# Reading an Antibody Interface on NA from Desulfovibrionaceae

The surface this antibody covers is mostly helical, with short loops and a mixture of hydrophobic and charged side chains. It belongs to NA, a Desulfovibrionaceae protein, possibly represented here by a single domain.

Target: MEISGQLEIGYQDDQGCFHKTFTMRLATLEDIEKAIEAAGIGASTARIRRYEWARTLTQLGSFKDEAITPEMLATLASTEFGILEDAQETLRGKLKAVSNASKNTEC

Starting Fv: VH: QVQLQESGPGLVKPSQTLSLTCSFSGFPDDISELDFGWIRQPSGKGLEWLAYIFYKGRKPYNPSLKSRLTISKDTSKNQVSLKITSVTAADTAVYFCARVYIFAFDYWGQGTLVTVSS VL: DIQMTQSTSSLSASVGDRVTITCRASQRIIFYVAWYQQKPGKAVKLLIYYMKFLHSGVPSRFSGSGSGTDYTLTISSLQQEDFATYFCQQILIIPSTFGQGTKLEIK

Structure prediction before any mutation:
């Protein structure tokens, strides 16, 4: 399950180009565990989110999968974190919609 | 050593505004990146989430109280505040502030009792 | 909204017992569950977050499990200090919601 979206400013690469489009998948438990480990003990939610999104973003402009790093995401304008968080909430909401559609349909 | 402490009026009359303050200290990192929330517990009852305040300024409220709630954070004073307008006896509860840690509440204050009574 | 139900309001057990406390979500929440311990006169403690992760300082006798809509907190060998009220919380979507609580009492 994935969602696509667009950043307002985007990631500026070494060539000065801006990468605005993104695709995000739902986090697995392993993604969250690895993000917490990588962020370090006592890390803020903001730091953990950045490490989580580095795992769950499958595309950011022309960058794919493991080419998207927490260091790249650290350079984004603060308003861009809100866009990524909204995308993540929308993904969680798709799960709710699927669950509601199967409400009263029991095996 | 992380500490949160709620401060409130103790007693509030119906129709007044309830104002609560949470003082926090002992967090090792950039306090501008901290997220907080408020939870309440009526006597002998369960926990009810009231609000989050995220470091980027998002302020989700419980829909059942949404129009009556205002949350704010003052990082220069290490404080988070909650206001509840037009209180009734149903707002009598112990009020907790807590740090949000990936949507869970990992550090809680001791709570402060607020009674709404004539 | 997602409702969390702890069908057992009170549970009696002896020191040394294995205890399970259950929580049911009104729809699937994957692993987005947290567990809390509340004792009179003390701050609420986070025990488990994201279903399985033990919060710092929580004894290893506490564990979490579950899937879909059914979640459990297990205490493998009950200690004197474990008599308390236990709450589950869903952290998948806003509004975040808690179970009604299960009071664990000494037999």
């Amino acid at each position: 399950m994935e969602i696509s979206g667009q950043l307002e400013i985007g990631y500026q690469d070494d060539q000065g180009c801006f990468h605005k489009t993104f695709t995000m998948r739902l986090a697995t438990l392993e993604d969250i565990e690895k993000a917490i480990e990588a962020a370090g003990i006592g890390a803020s939610t903001a730091r953990i989110r950045r490490y989580e999104w580095a795992r769950t973003l499958t595309q950011l402009g022309s960058f794919k999968d493991e080419a998207i790093t927490p260091e790249m995401l650290a350079t984004l304008a603060s308003t861009e974190f809100g866009i990524l968080e909204d995308a993540q909430e929308t993904l969680r909401g798709k799960l709710k919609a699927v669950s509601n559609a199967s409400k009263n349909t029991e095996c | 050593q992380v500490q949160l402490q709620e401060s409130g009026p103790g007693l509030v009359k119906p129709s007044q505004t309830l104002s609560l303050t949470c003082s926090f200290s002992g967090f090792p990192d950039d306090i501008s990146e901290l997220d907080f929330g408020w939870i309440r517990q009526p006597s002998g009852k369960g926990l009810e989430w009231l609000a989050y305040i995220f470091y980027k300024g998002r302020k989700p409220y419980n829909p059942s109280l949404k129009s009556r709630l205002t949350i704010s954070k003052d990082t220069s004073k290490n404080q988070v505040s909650l206001k509840i307008t037009s209180v009734t006896a149903a707002d009598t509860a112990v009020y907790f502030c807590a740090r949000v840690y990936i949507f869970a509440f990992d550090y809680w204050g001791q709570g402060t009792l607020v009674t709404v009574s004539s | 909204d997602i409702q969390m139900t702890q069908s057992t309001s009170s549970l009696s057990a002896s020191v040394g017992d294995r205890v399970t406390i259950t929580c049911r979500a009104s729809q699937r929440i994957i692993f987005y569950v947290a567990w809390y311990q509340q004792k009179p006169g003390k701050a609420v403690k986070l025990l488990i977050y994201y279903m399985k992760f033990l919060h710092s300082g929580v004894p290893s006798r506490f564990s979490g499990s579950g899937s879909g809509t059914d979640y459990t907190l297990t205490i493998s060998s009950l200690q004197q200090e474990d008599f308390a009220t236990y709450f589950c919380q869903q952290i998948l979507i806003i509004p975040s919601t808690f179970g009604q609580g299960t009071k664990l009492e000494i037999k």

Numbering is sequential along each chain. Antibody residues carry VH or VL, and unmarked residues are the target's. Every structure and outcome here is a computed prediction rather than a measurement. Each variant builds on the best design so far and is compared with it.

## VH I102L / VL I94K

Q: The starting design cannot be placed reliably on the target, so these isoleucines have no known contacts. Is binding lost with VH I102L / VL I94K?

A: No, predicted binding improves greatly, and both replacements are kept. VH Leu102 nestles against Ile36 and Ile48 while its backbone hydrogen-bonds to Thr45. VL Lys94 forms a salt bridge and backbone hydrogen bond with Glu89. Hydrophobic fit, charge pairing or both may contribute.

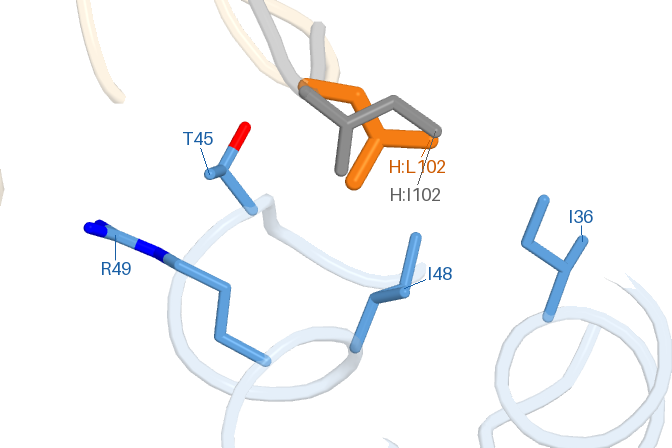
VH I102L, old side chain gray and new orange, with target Ile36, Thr45, Ile48 and Arg49 in blue. Dashes in these pictures mark polar contacts in a single prediction; a bond that most other predictions lack is treated as absent in the text.

## VH R58V

Q: VH Arg58 rests on Gly82 and forms salt bridges with Glu85 and Asp86. Is the valine variant a stronger or weaker binder?

A: Neither, it is predicted to be about on par, and arginine stays. Valine only grazes Gly82, suggesting that those bridges add little.

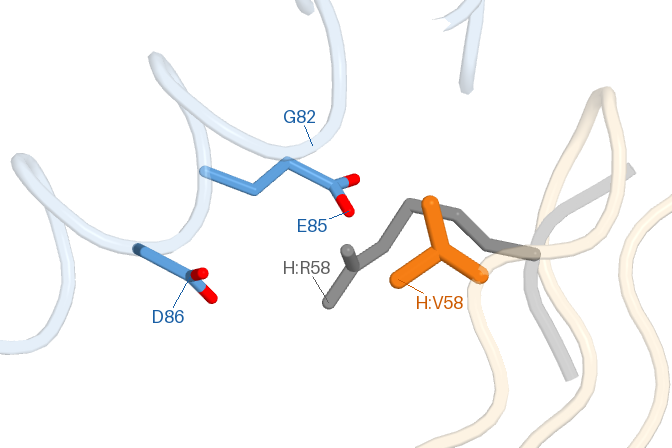
VH R58V beside Gly82, Glu85 and Asp86.

## VH Y101K / VL R28K

Q: VH Tyr101 lies against Ile48, and VL Arg28 hydrogen-bonds to Ser99. Does replacing both with lysine compromise binding?

A: Yes, in the model, so neither is kept. VL Lys28 pairs with Glu106, but VH Lys101 merely brushes Ala43, Thr45 and Ile48. Lost aromatic packing is a plausible cause, though either replacement could be responsible.

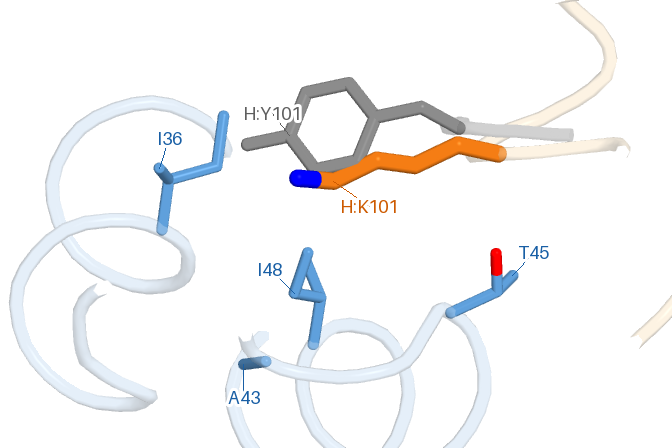
VH Y101K beside Ile36, Ala43, Thr45 and Ile48.

## VH D35R

Q: VH Asp35 lightly touches Thr45 and Ala46. Is it true that arginine would leave binding unaffected?

A: No, predicted binding drops sharply, and aspartate stays. Arginine bridges to Glu85, but contacts shift elsewhere: VH Tyr55 leaves Ala46, VH Leu102 trades Ile36 for packing against Thr45 and Arg49, and VL Lys94 loses its backbone bond. A long, positive side chain near Arg49 may unsettle the interface.

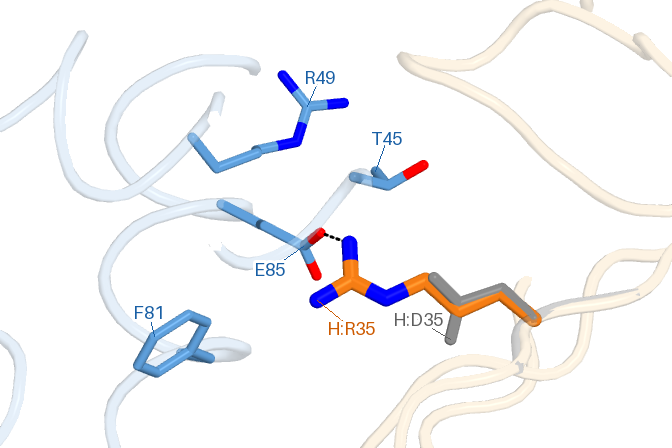
VH D35R, with the old binder overlaid on the new pose, beside Thr45, Arg49, Phe81 and Glu85.

## VH Y101W

Q: VH Tyr101 leans on Ile48. Does binding rise with tryptophan?

A: No, computed binding falls, so tyrosine stays. Tryptophan retains Ile48 and hydrogen-bonds to the Ala43 backbone, but VH Arg58 loses Gly82 and VL Phe53 loses Ile36. In this background, accommodating the larger ring may cost packing elsewhere.

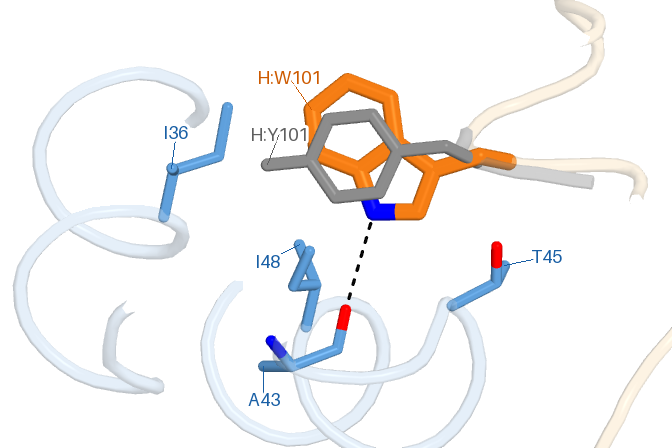
VH Y101W beside Ile36, Ala43, Thr45 and Ile48.

## VL I93L

Q: VL Ile93 scarcely reaches Glu89. Is binding lost with leucine?

A: No, the model predicts a gain, and leucine is carried forward. It settles against Glu89, Arg92 and Gly93, while VL Leu92 gains Leu95. Moving the side chain's branch outward probably improves the fit to this helix.

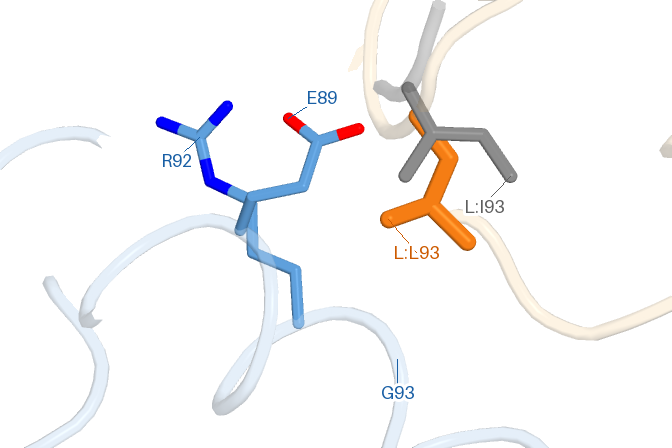
VL I93L beside Glu89, Arg92 and Gly93.

## VH R58G

Q: VH Arg58 contacts Gly82, Glu85 and Asp86. Is the glycine variant stronger or weaker?

A: Weaker, by prediction, and it is set aside. Glycine makes no lasting contact. Since valine is tolerated, lost bulk or added backbone flexibility is a likelier cause than lost charge.

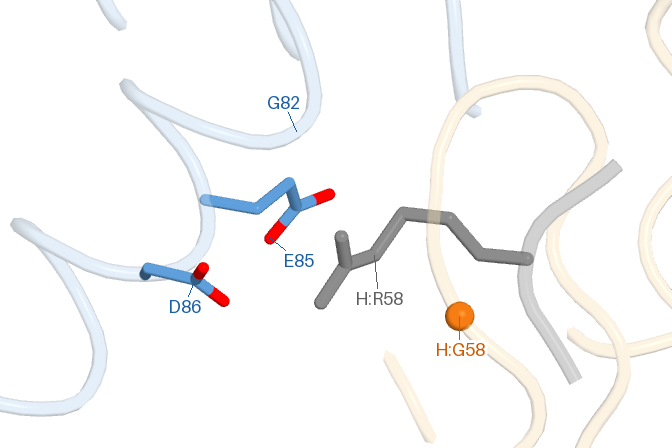
VH R58G beside Gly82, Glu85 and Asp86.

## VH V100L / VL L92Y

Q: VH Val100 grazes Thr45. VL Leu92 lies against Arg92 and Leu95, its backbone hydrogen-bonded to Arg92. Do these replacements compromise binding?

A: Yes, modelled binding suffers, and both are dropped. VH Leu100 still only grazes Thr45. VL Tyr92 adds a hydrogen bond to the Arg92 backbone, but both it and VL Ile30 lose Leu95. That hydrophobic loss may matter, although neither replacement is tested alone.

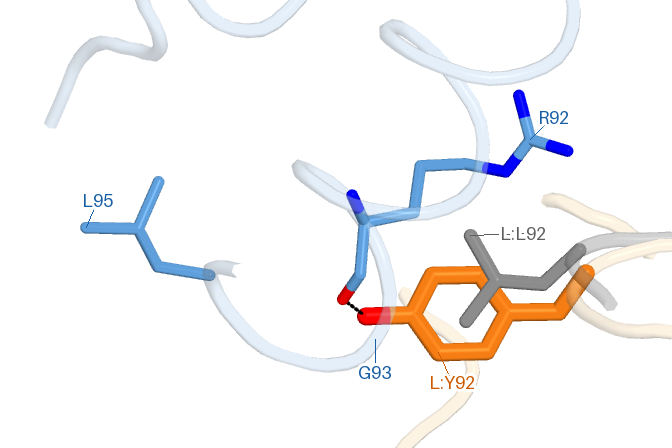
VL L92Y beside Arg92, Gly93 and Leu95.

## VH D29L

Q: VH Asp29 just brushes Gly42. Would leucine leave binding unaffected?

A: Yes, predicted binding is essentially unchanged, and aspartate stays. Leucine finds no stable partner, as might be expected at the interface's edge.

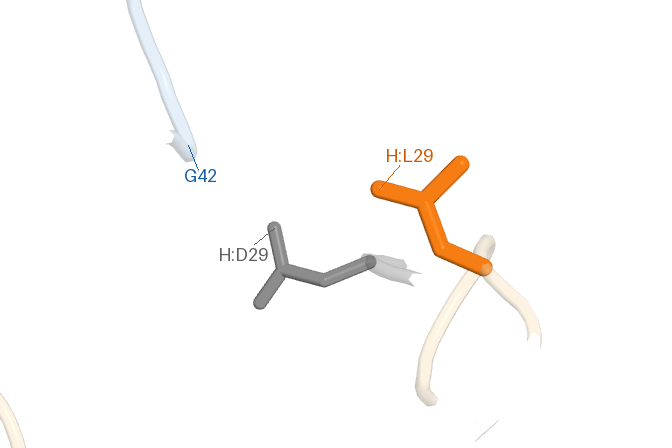
VH D29L beside Gly42.

## VL L93G

Q: VL Leu93 sits against Glu89, Arg92 and Gly93. Does binding rise with glycine?

A: No, it falls in the model, so leucine stays. Glycine only skims Lys96. Despite new contacts elsewhere, VH Arg58 loses Gly82 and Glu85, and VH Leu102 loses its Thr45 bond. Leucine's bulk probably helps seat the whole antibody.

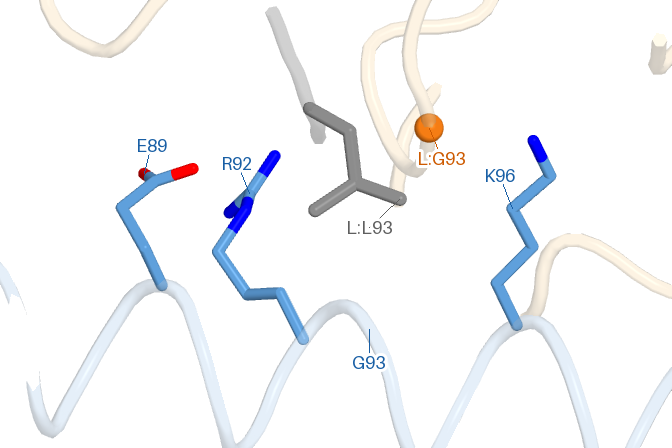
VL L93G beside Glu89, Arg92, Gly93 and Lys96.

## VH F103L

Q: VH Phe103 presses against Arg49. Is binding lost with leucine?

A: Yes, predicted binding declines, and phenylalanine stays. Leucine hardly reaches Arg49 or Arg92. A flat aromatic face likely suits arginine better than a smaller, branched side chain.

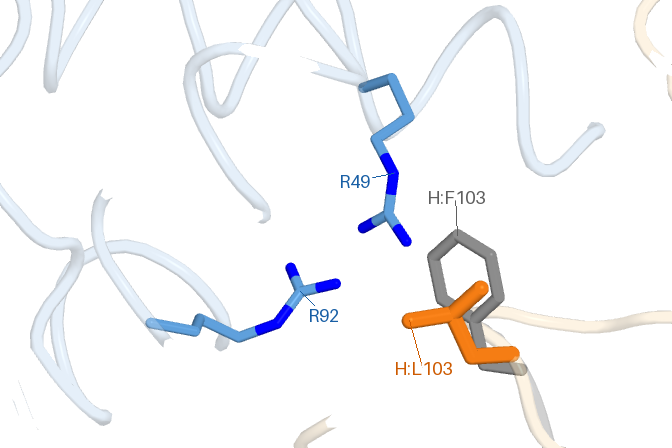
VH F103L beside Arg49 and Arg92.

## VH Y55T / VL Y50N / VL L92T

Q: VH Tyr55 covers Ala46, VL Tyr50 covers Ile32, and VL Leu92 meets Arg92 and Leu95. Is this variant stronger or weaker?

A: Far weaker, by prediction, and it is discarded. The model no longer places the antibody reliably. Small polar side chains probably remove too much packing, but their individual effects are unknown.

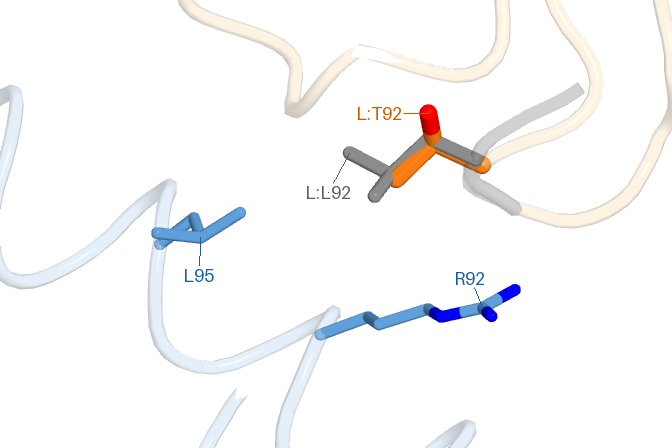
VL L92T, with the variant overlaid on the earlier design's pose, beside Arg92 and Leu95.

## VH F103W / VL L92E / VL L93T

Q: VH Phe103 meets Arg49, while the VL leucines cover Glu89, Arg92, Gly93 and Leu95. Do these replacements compromise binding?

A: Yes, computed binding weakens, and none is kept. VH Trp103 lies against Glu85 instead. VL Glu92 bridges to Lys96 but loses Leu95, and VL Thr93 makes only glancing contacts. VH Leu102 and VL Phe53 also leave Ile36. The new salt bridge apparently cannot repay the lost packing.

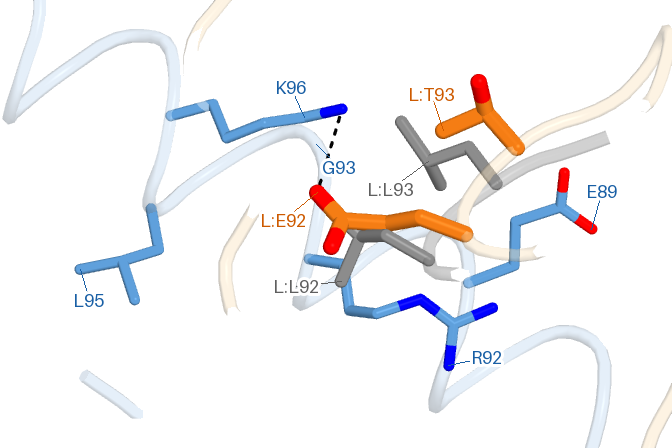
VL L92E/L93T beside Glu89, Arg92, Gly93, Leu95 and Lys96.

## VH D35E/K56H

Q: VH Asp35 skims Thr45, and VH Lys56 lies along Ser78 and Phe81. Would these replacements leave binding unaffected?

A: No, predicted binding rises, and both are kept. VH Glu35 forms a salt bridge with Arg49, and VH His56 fits against Phe81, Gly82 and Glu85. VH Glu33, VH Tyr55 and VH Phe103 gain packing, though VH Arg58 loses its Glu85 bridge. The longer acid, the compact ring or both may help.

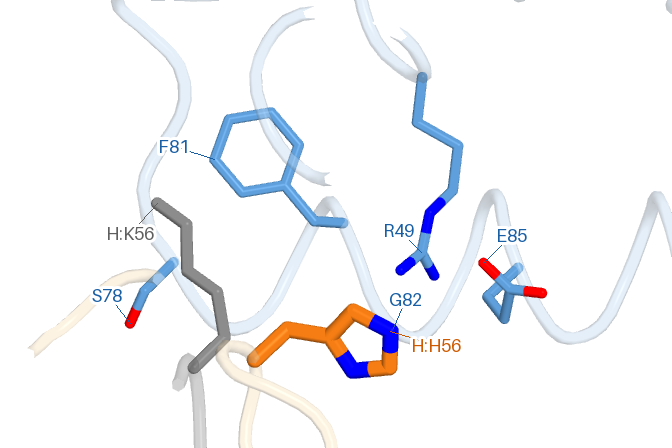
VH K56H beside Arg49, Ser78, Phe81, Gly82 and Glu85.

## VH F54A / VH Y101W / VL L92F

Q: VH Phe54 grazes Arg49, VH Tyr101 meets Ile48, and VL Leu92 meets Arg92 and Leu95. Does binding rise after these replacements?

A: Yes, it rises in the model, and all are kept. VH Ala54 has no lasting contact, VH Trp101 again engages Ala43 and Ile48, and VL Phe92 retains Arg92 and Leu95. VH Leu102 gains packing against Thr45, and VL Tyr50 hydrogen-bonds to Arg49. Tryptophan alone fares worse in the earlier background, so the other changes may accommodate it or outweigh its cost.

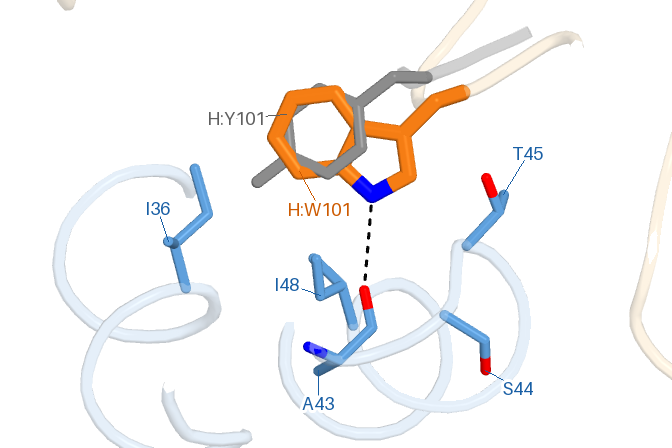
VH Y101W beside Ile36, Ala43, Ser44, Thr45 and Ile48.

## VH D29L/E33D

Q: VH Asp29 brushes Gly42 and Ser44. VH Glu33 rests on Ser44 and Ala46, hydrogen-bonds to Ser44 and bridges to Arg50. Is binding lost with these replacements?

A: No, predicted binding is roughly preserved, and neither is adopted. Both new residues lie against Ser44, but VH Asp33 lacks glutamate's other interactions, and VH Phe103 loses Arg49. The contacts do not explain why this costs so little.

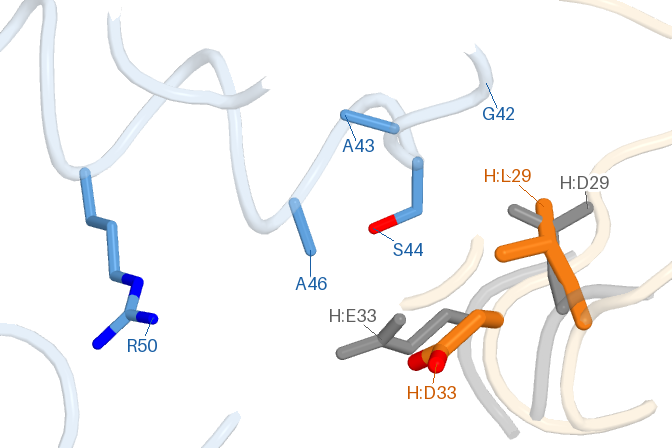
VH D29L/E33D beside Gly42, Ala43, Ser44, Ala46 and Arg50.

## The resulting design

The best design overall carries VH D35E/F54A/K56H/Y101W/I102L and VL L92F/I93L/I94K. It has a confidently modelled interface and is predicted to bind far better than the start.

Final Fv: VH: QVQLQESGPGLVKPSQTLSLTCSFSGFPDDISELEFGWIRQPSGKGLEWLAYIAYHGRKPYNPSLKSRLTISKDTSKNQVSLKITSVTAADTAVYFCARVWLFAFDYWGQGTLVTVSS VL: DIQMTQSTSSLSASVGDRVTITCRASQRIIFYVAWYQQKPGKAVKLLIYYMKFLHSGVPSRFSGSGSGTDYTLTISSLQQEDFATYFCQQIFLKPSTFGQGTKLEIK

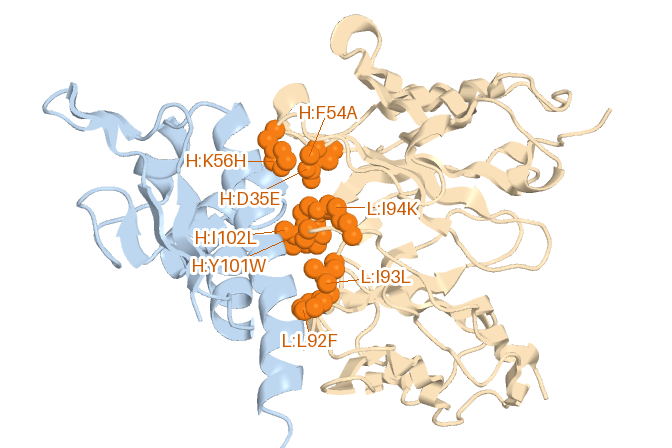
The final complex, target pale blue and binder pale orange, with side chains that differ from the start as orange spheres.

## What this target wants

In the third VH loop, the predictions favor VH Leu102 against Ile36, Thr45 and Ile48, flanked by aromatic rings: VH 101 on Ile48 and VH Phe103 on Arg49. The choice between tyrosine and tryptophan at VH 101 appears to depend on context.

Along the Glu89 to Leu95 helix, they favor phenylalanine or leucine at VL 92, leucine at VL 93, and VL Lys94 paired with Glu89. VL Phe31, VL Tyr49, VL Tyr50 and VL Phe53 supply aromatic cover for Leu29, Ile32 and Ile36.

The favored design also places VH Tyr55 and VH His56 on Phe81. VH Glu35 ends up hydrogen-bonded to Thr45, although close to the like-charged Glu85.

The predictions argue against arginine at VH 35, glycine at VH 58 or VL 93, and making several packing residues small and polar at once. They generally favor preserving close packing over trading it for another salt bridge or hydrogen bond.